Interviewer: What is the target?

Designer: It is an Lrp/AsnC family transcriptional regulator from Tabrizicola, possibly just one domain of it. The site combines an exposed strand edge with a largely hydrophobic surface beside it. The binder is a 63-residue minibinder. All structures and binding effects here are computed, and none of these binders has been made or tested.

Interviewer: The target sequence is: MQIDDTDRRILRHWLAEPGLERSALAERAGVTPATLWRRLDRLRAGGVIQRERAVIDWRALGYAVEVSLRFALDKTNPRAFDEFIAAAREVPEVTSIETFLGRVDMRLTVIARDMGHWTGIYRDRILTLPHIAEVEALMLVSTIKETGGLPL

The starting binder is: RKKRYNGVLSLRVRREGGRTTARMSPSLYEASPDTAMSDEQLKIFFQMVEFFKEEVERAARQN

The predicted pose of the binder on its target:
């Protein structure tokens, strides 16, 4: 799918002001409302726009602990990745699972209400994940930059 | 006199040949109020340090 200058203008203004009504967005981008709707439909159908979702602060929901976990897996079993991922998906406090090509094989993010909750998750749910050769736990302190936009 | 702090805290656990080794890397440094840990975060930081110490000791016992 090809992205032209009109598509880029639409996306630029939308990401800068996500709450704009569609007519206002069309005005910002210099297109008619009909053109805006057709372009957005095409961008969604082509997979350029993947989804819209709320971003919720889990600290406001009472989660005071966040830990980044990095794993190296024992890969002698060819199903090591698949089995680890399947088990990790079952842990509700795991909010992201990422794979890498390098010394680190997997990264998980875990949230917990307090230290007691965290230590239970770590010992009962994390250390019991299959095929762990190494785990590194890092406490998240702050996020300095998190963009809602793209360099367009 | 109110000082503000940030820190680095990691625990690395390796399983190799039936042995478990663990190391922790705590540090604390003075930081600007804008980026420093809150009082609540600092309390959690020290609790995490104590937990990581327990994990290092537990790993040593398992060998």
């Amino acid at each position: 799918m090809q992205i032209d200058d009109t598509d880029r203008r639409i996306l630029r203004h939308w990401l800068a002001e996500p709450g704009l009504e569609r007519s206002a967005l069309a005005e910002r981008a210099g297109v008619t409302p009909a053109t805006l709707w057709r372009r957005l439909d095409r961008l969604r159908a082509g997979g350029v726009i993947q989804r819209e979702r709320a971003v919720i602060d889990w600290r406001a929901l009472g989660y005071a602990v966040e830990v980044s976990l990095r794993f190296a897996l024992d890969k002698t079993n060819p199903r090591a990745f698949d089995e680890f991922i399947a088990a990790a998906r079952e842990v509700p406090e795991v909010t992201s699972i990422e794979t890498f090509l390098g010394r680190v094989d997997m990264r998980l993010t875990v949230i917990a209400r307090d230290m007691g909750h965290w230590t239970g998750i770590y010992r009962d749910r994390i250390l019991t994940l299959p095929h762990i050769a190494e785990v590194e736990a890092l406490m998240l302190v702050s996020t300095i930059k998190e963009t809602g936009g793209l360099p367009l | 006199r109110k000082k503000r702090y940030n820190g680095v805290l990691s625990l690395r656990v390796r399983r190799e040949g039936g042995r478990t080794t663990a190391r922790m890397s705590p540090s604390l440094y003075e930081a600007s109020p804008d980026t420093a840990m809150s009082d609540e975060q600092l309390k959690i930081f020290f609790q995490m340090v104590e937990f990581f110490k327990e994990e290092v000791e537990r790993a040593a016992r398992q060998n």

How do they meet?

Designer: The binder's first strand pairs with the target's edge strand, with backbone hydrogen bonds from binder L11, V13 and R15 to target A137, V135 and A133. The binder's helix lays I44, M48 and F51 against a surface that includes target M115, W118, Y122 and M139. Salt bridges join binder R12 and R14 to target E134, and binder E54 and E55 to target R123. Each variant is compared with the reference, the best design so far, which is initially this one.

Interviewer: What happens with Q41->T and E55->Q in the binder's helix?

Designer: Predicted binding is about the same, so the reference stays. T41 trades a hydrogen bond to the backbone of target V141 for packing against that residue. Both salt bridges to target R123 disappear, while binder L9 gains a backbone hydrogen bond to target M139. The gains may offset the losses.

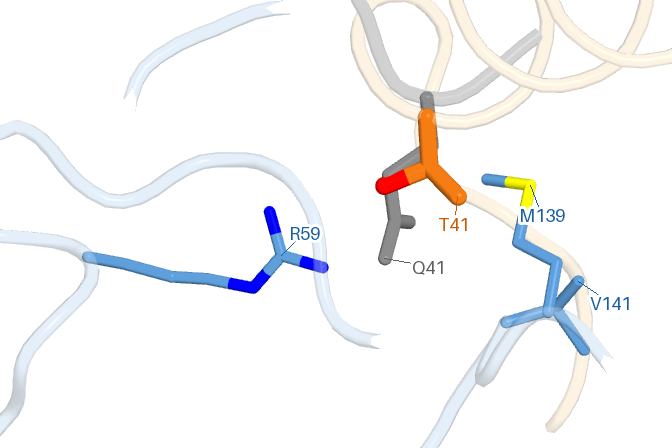
Q41->T near target R59, M139 and V141, with the old side chain gray, the new one orange and target residues blue. Here and below, any dashes link polar atoms that lie close in one sampled model; the text follows the consensus of the predictions, so the two can differ.

Interviewer: And L11->M in the strand, with I44->Y in the helix?

Designer: That variant ranks worse. M11 keeps its backbone bond and reaches target Y122. Y44 still touches target A64 and M115 but loses M139, and binder F51 loses target R123. A rigid ring may fit less well than isoleucine, although either mutation could be responsible.

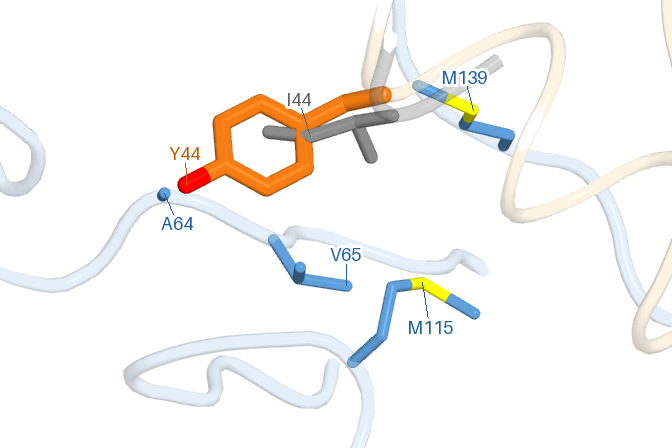
I44->Y beside target A64, V65, M115 and M139.

Interviewer: What about V13->I, F52->Y and R58->Q?

Designer: Predicted affinity decreases sharply. I13 adds contacts with target Y122 and L127, and Q58 removes a positive charge near target R123, both seemingly helpful. However, Y52 only grazes target A137, where phenylalanine packs. Its hydroxyl may suit that nonpolar spot poorly, or I13 may crowd the interface.

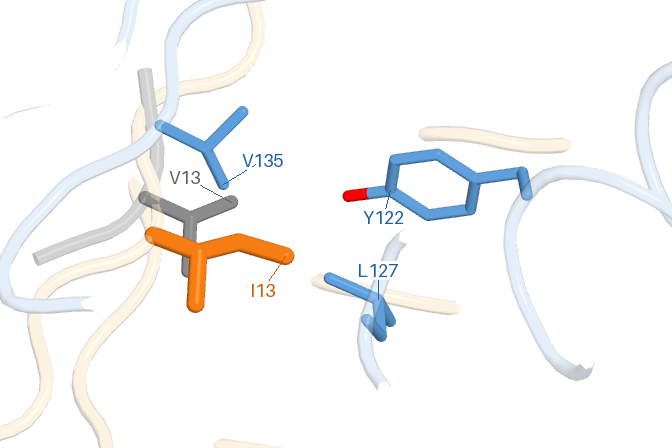
V13->I with target Y122, L127 and V135.

Interviewer: How do R12->F, Q47->Y and F51->L fare?

Designer: They rank far worse, and the binder cannot be placed reliably, so I can only reason from the reference. There, R12 pairs with target E134, Q47 rests on target M115, and F51 spans the target helix from M115 to R123. Losing a salt bridge and a broad ring could both hurt.

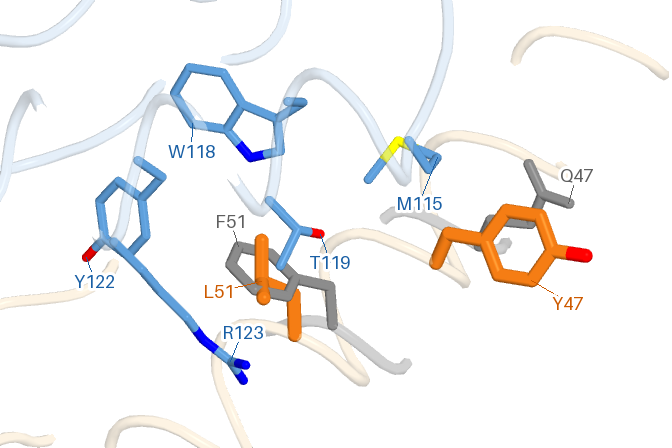
F51->L and Q47->Y along target M115, W118, T119, Y122 and R123.

Interviewer: Suppose M48->F is combined with E55->Q.

Designer: Predicted binding is weaker. F48 keeps methionine's contacts and adds target V65 and V67, while Q55 loses its salt bridge and binder F51 loses contact with target R123. Since E55->Q is tolerated in another combination, I suspect the ring fits less well than flexible methionine, but this variant does not isolate it.

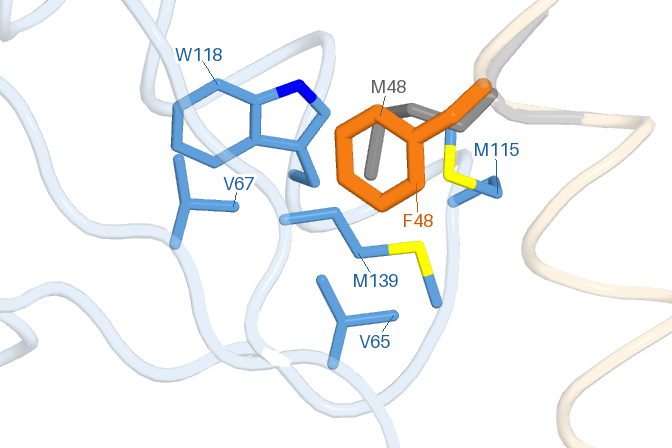
M48->F among target V65, V67, M115, W118 and M139.

Interviewer: And V13->H with M48->L?

Designer: The pair is predicted to destabilize the complex greatly. L48 touches the same target residues as methionine. H13 reaches target L127 and hydrogen-bonds to Y122, while binder E55 loses its packing on that tyrosine. As with isoleucine, extra bulk at position 13 might disturb the fit despite adding contacts.

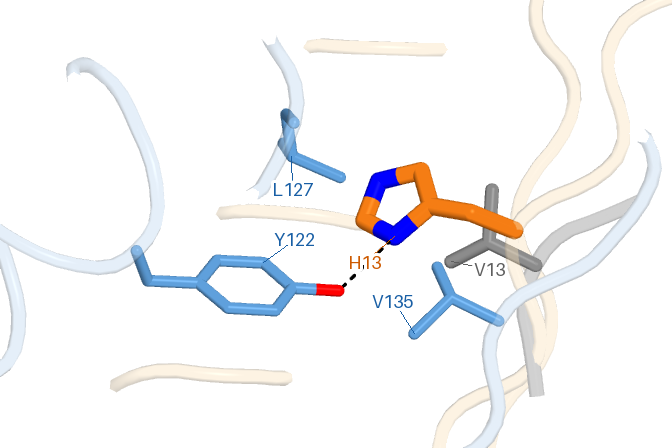
V13->H next to target Y122, L127 and V135.

Interviewer: What comes of L9->E, R15->L and R58->E?

Designer: Predicted binding is much weaker, and the arrangement of the complex is uncertain. In the reference, L9 skims target A137 through M139, R15 bonds to the backbone of target A133, and R58 lies near target R123. Glutamate at 58 should relieve repulsion, but at 9 it may be unwelcome beside nonpolar residues.

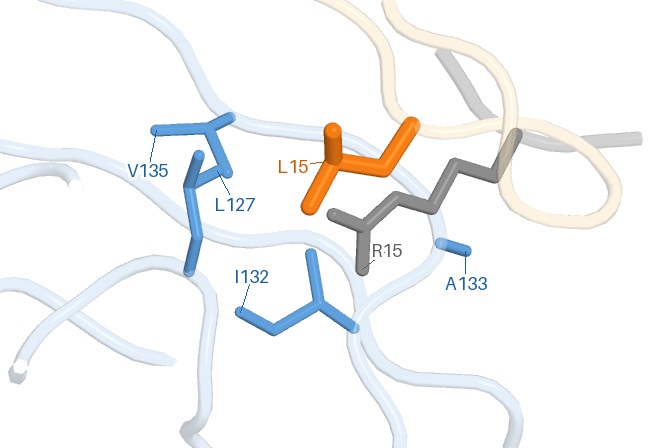
R15->L near target L127, I132, A133 and V135.

Interviewer: What do N6->I and L11->I do in the strand?

Designer: The variant ranks far worse, with no dependable binding geometry. In the reference, N6 hardly reaches target V141, and L11 bonds to target A137 through its backbone. Isoleucine usually suits strands, so these contacts leave the drop unexplained.

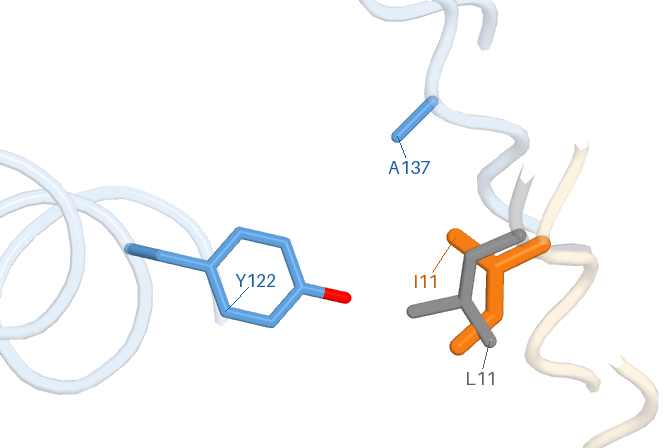
L11->I with target Y122 and A137.

Interviewer: How about L9->V, R15->W and Q41->N?

Designer: Predicted affinity increases, and this becomes the reference. V9 extends the strand pairing with a backbone bond to target M139. W15 keeps the bond to target A133 and lays its broad ring against L127, I132, E134 and V135, plausibly burying nonpolar surface that arginine leaves open. N41 retains the bond to target V141 and adds one to target R59. Any of them could contribute.

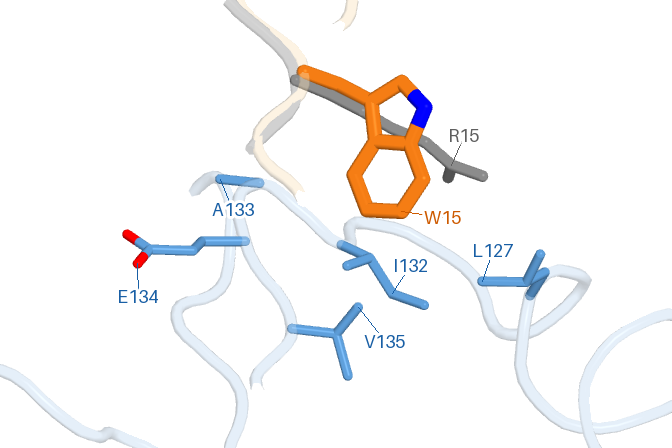
R15->W against target L127, I132, A133, E134 and V135.

Interviewer: From there, what about V13->W and F51->N?

Designer: Predicted affinity falls steeply, and no trustworthy pose emerges. Tryptophan may be too large where V13 meets target V135, and small, polar asparagine probably cannot cover the target helix as F51 does.

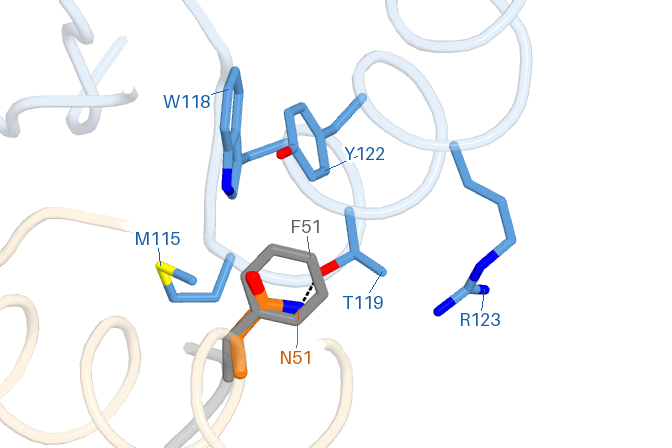
F51->N beside target M115, W118, T119, Y122 and R123.

Interviewer: And P26->A in the second strand, with S32->P in a loop?

Designer: This ranks better and is carried forward as the reference. Neither position steadily touches the target before or after, though binder V9 now packs against target M139. The effect may be indirect: removing proline can regularize a strand, and adding it can stiffen a loop.

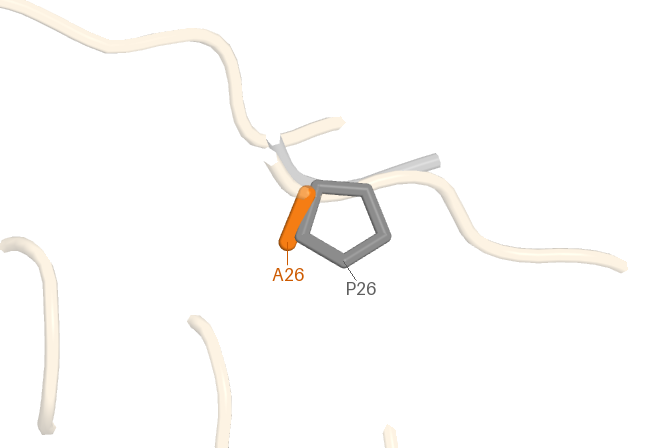
P26->A, with no target residue close enough to draw.

Interviewer: What if V9->L and W15->R restore those starting residues?

Designer: Predicted binding is weaker. L9 still touches target M139 but loses the backbone bond. R15 keeps its bond to target A133 and adds one to the backbone of L127, but the ring's packing is gone. This supports keeping V9 and W15 together, without separating their effects.

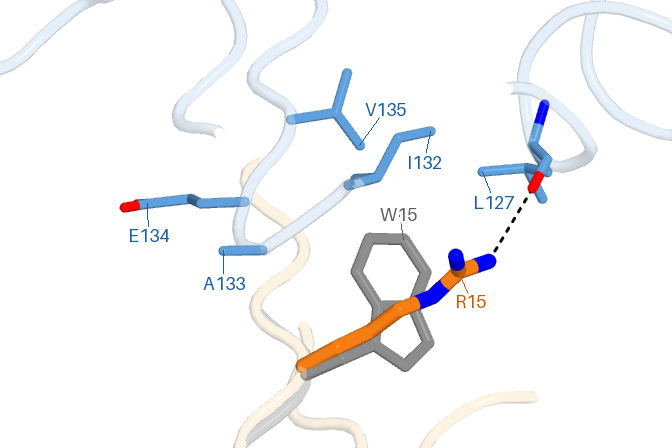
W15->R near target L127, I132, A133, E134 and V135.

Interviewer: What about M24->L, F46->L and Q62->A?

Designer: The ranking is essentially unchanged, and they are not kept. Position 24 in the second strand and positions 46 and 62 in the helix make no lasting target contact either way. Binder F45 gains contact with target V141, to no evident benefit.

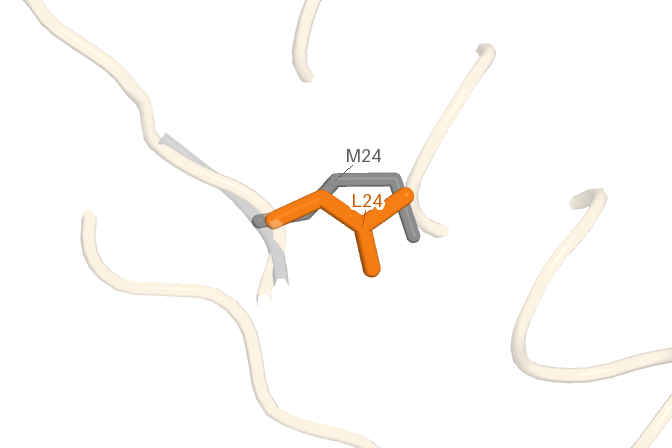
M24->L, with no target residue near enough to show.

Interviewer: How does the helix take N41->Y, Q47->V and F51->H?

Designer: The variant ranks far worse. Y41 gives up its hydrogen bonds to target R59 and V141 for packing and a bond to the backbone of target L140. V47 still touches target M115, but H51 loses W118, Y122 and R123. Binder I44 also loses target A64 and V65, and binder E54 its salt bridge, suggesting a less snugly seated helix.

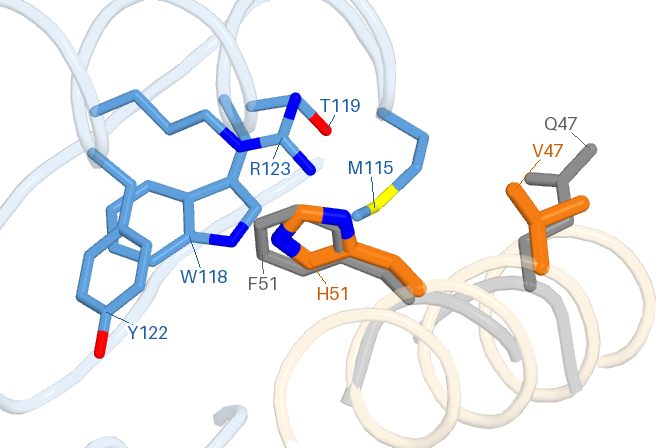
F51->H and Q47->V along target M115, W118, T119, Y122 and R123.

Interviewer: And R1->G, A31->V and D34->E?

Designer: Predicted affinity holds roughly level, so the reference stands. These loop positions have no persistent target contact with either set of residues, which may explain their tolerance.

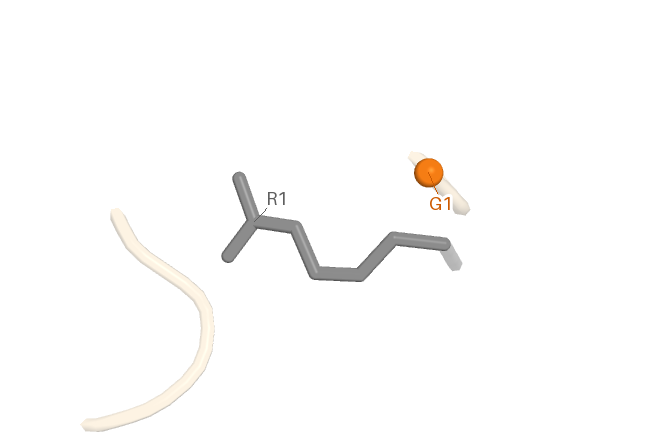
R1->G, with no target residue within drawing range.

Interviewer: What happens with I44->M, F51->N and R58->H?

Designer: They are predicted to destabilize the complex substantially. M44 loses target A64, and H58 no longer meets target R123. N51 hydrogen-bonds to target W118 and T119 but loses Y122 and R123. Binder V13 and F45 lose packing too, and E54 its salt bridge. The new polar bonds seem a poor substitute for nonpolar coverage.

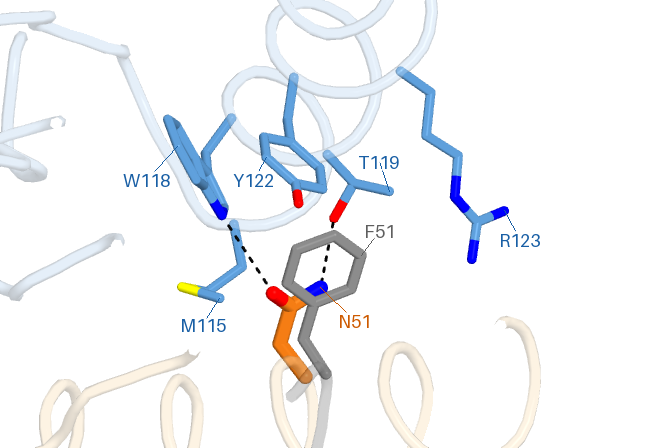
F51->N facing target M115, W118, T119, Y122 and R123.

Interviewer: What about L11->F with M37->V in the loop?

Designer: Predicted binding is much weaker. F11 keeps its backbone bond and adds packing on target A137, while V37 still touches target V141. The losses lie elsewhere: binder I44 leaves target V65 and M115, and binder F45 leaves target M139. The larger ring may displace the helix, or the shorter loop residue may support it less well.

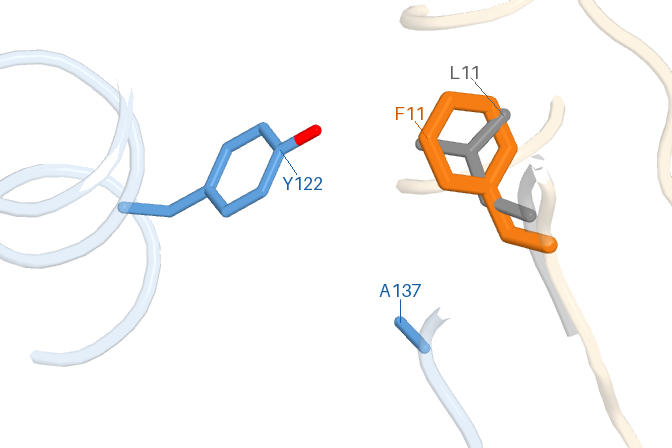
L11->F beside target Y122 and A137.

Interviewer: And R14->V, F45->I and F51->T?

Designer: This ranks far worse, and the binder's position is unresolved. The mutations remove the charge that pairs with target E134, the ring resting on target M139 and the ring covering the target helix. Their separate costs are unknown.

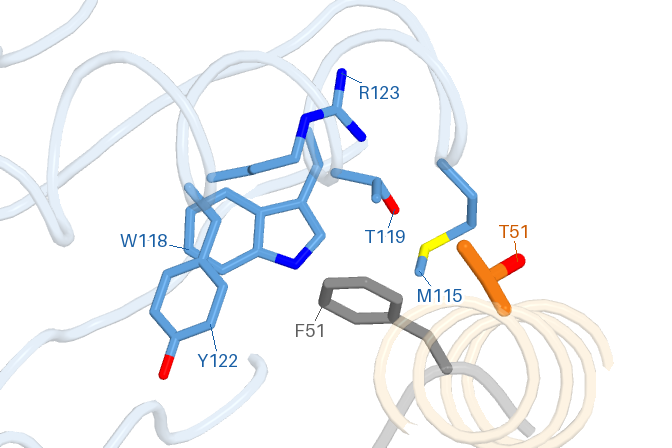
F51->T with target M115, W118, T119, Y122 and R123.

Interviewer: Which design is best overall?

Designer: The one carrying L9->V, R15->W, P26->A, S32->P and Q41->N. It ranks far better than the start, and its interface is predicted with confidence.

Its sequence is: RKKRYNGVVSLRVRWEGGRTTARMSASLYEAPPDTAMSDENLKIFFQMVEFFKEEVERAARQN

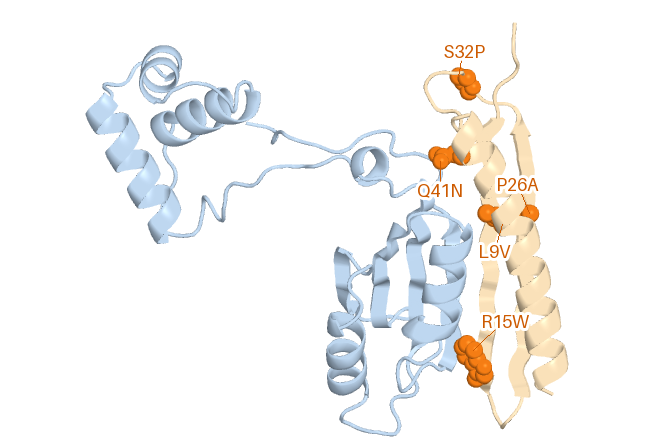
The final complex, with the target pale blue, the binder pale orange and side chains that differ from the start as orange spheres.

Interviewer: What does this target want from a binder?

Designer: The predictions favor a strand paired along target A133 to M139, with valine at binder positions 9 and 13, leucine at 11 and tryptophan at 15 covering target L127 and I132. Arginines at 12 and 14 complement target E134. On the binder's helix, they favor hydrophobic I44, F45, M48, F51 and F52, with N41 hydrogen-bonding to target R59 and V141. Binder E54 and E55 complement target R123, though those salt bridges appear more negotiable. Away from the interface, A26 and P32 are favored as a pair.

The predictions argue against smaller or polar residues at binder position 51, extra bulk at 13, and aromatic rings at 11, 44 or 48. Those warnings all come from combined mutations, so they remain inferences. Added contacts alone are a poor guide here: the favored designs extend the interface while keeping the existing strand pairing and helix packing intact.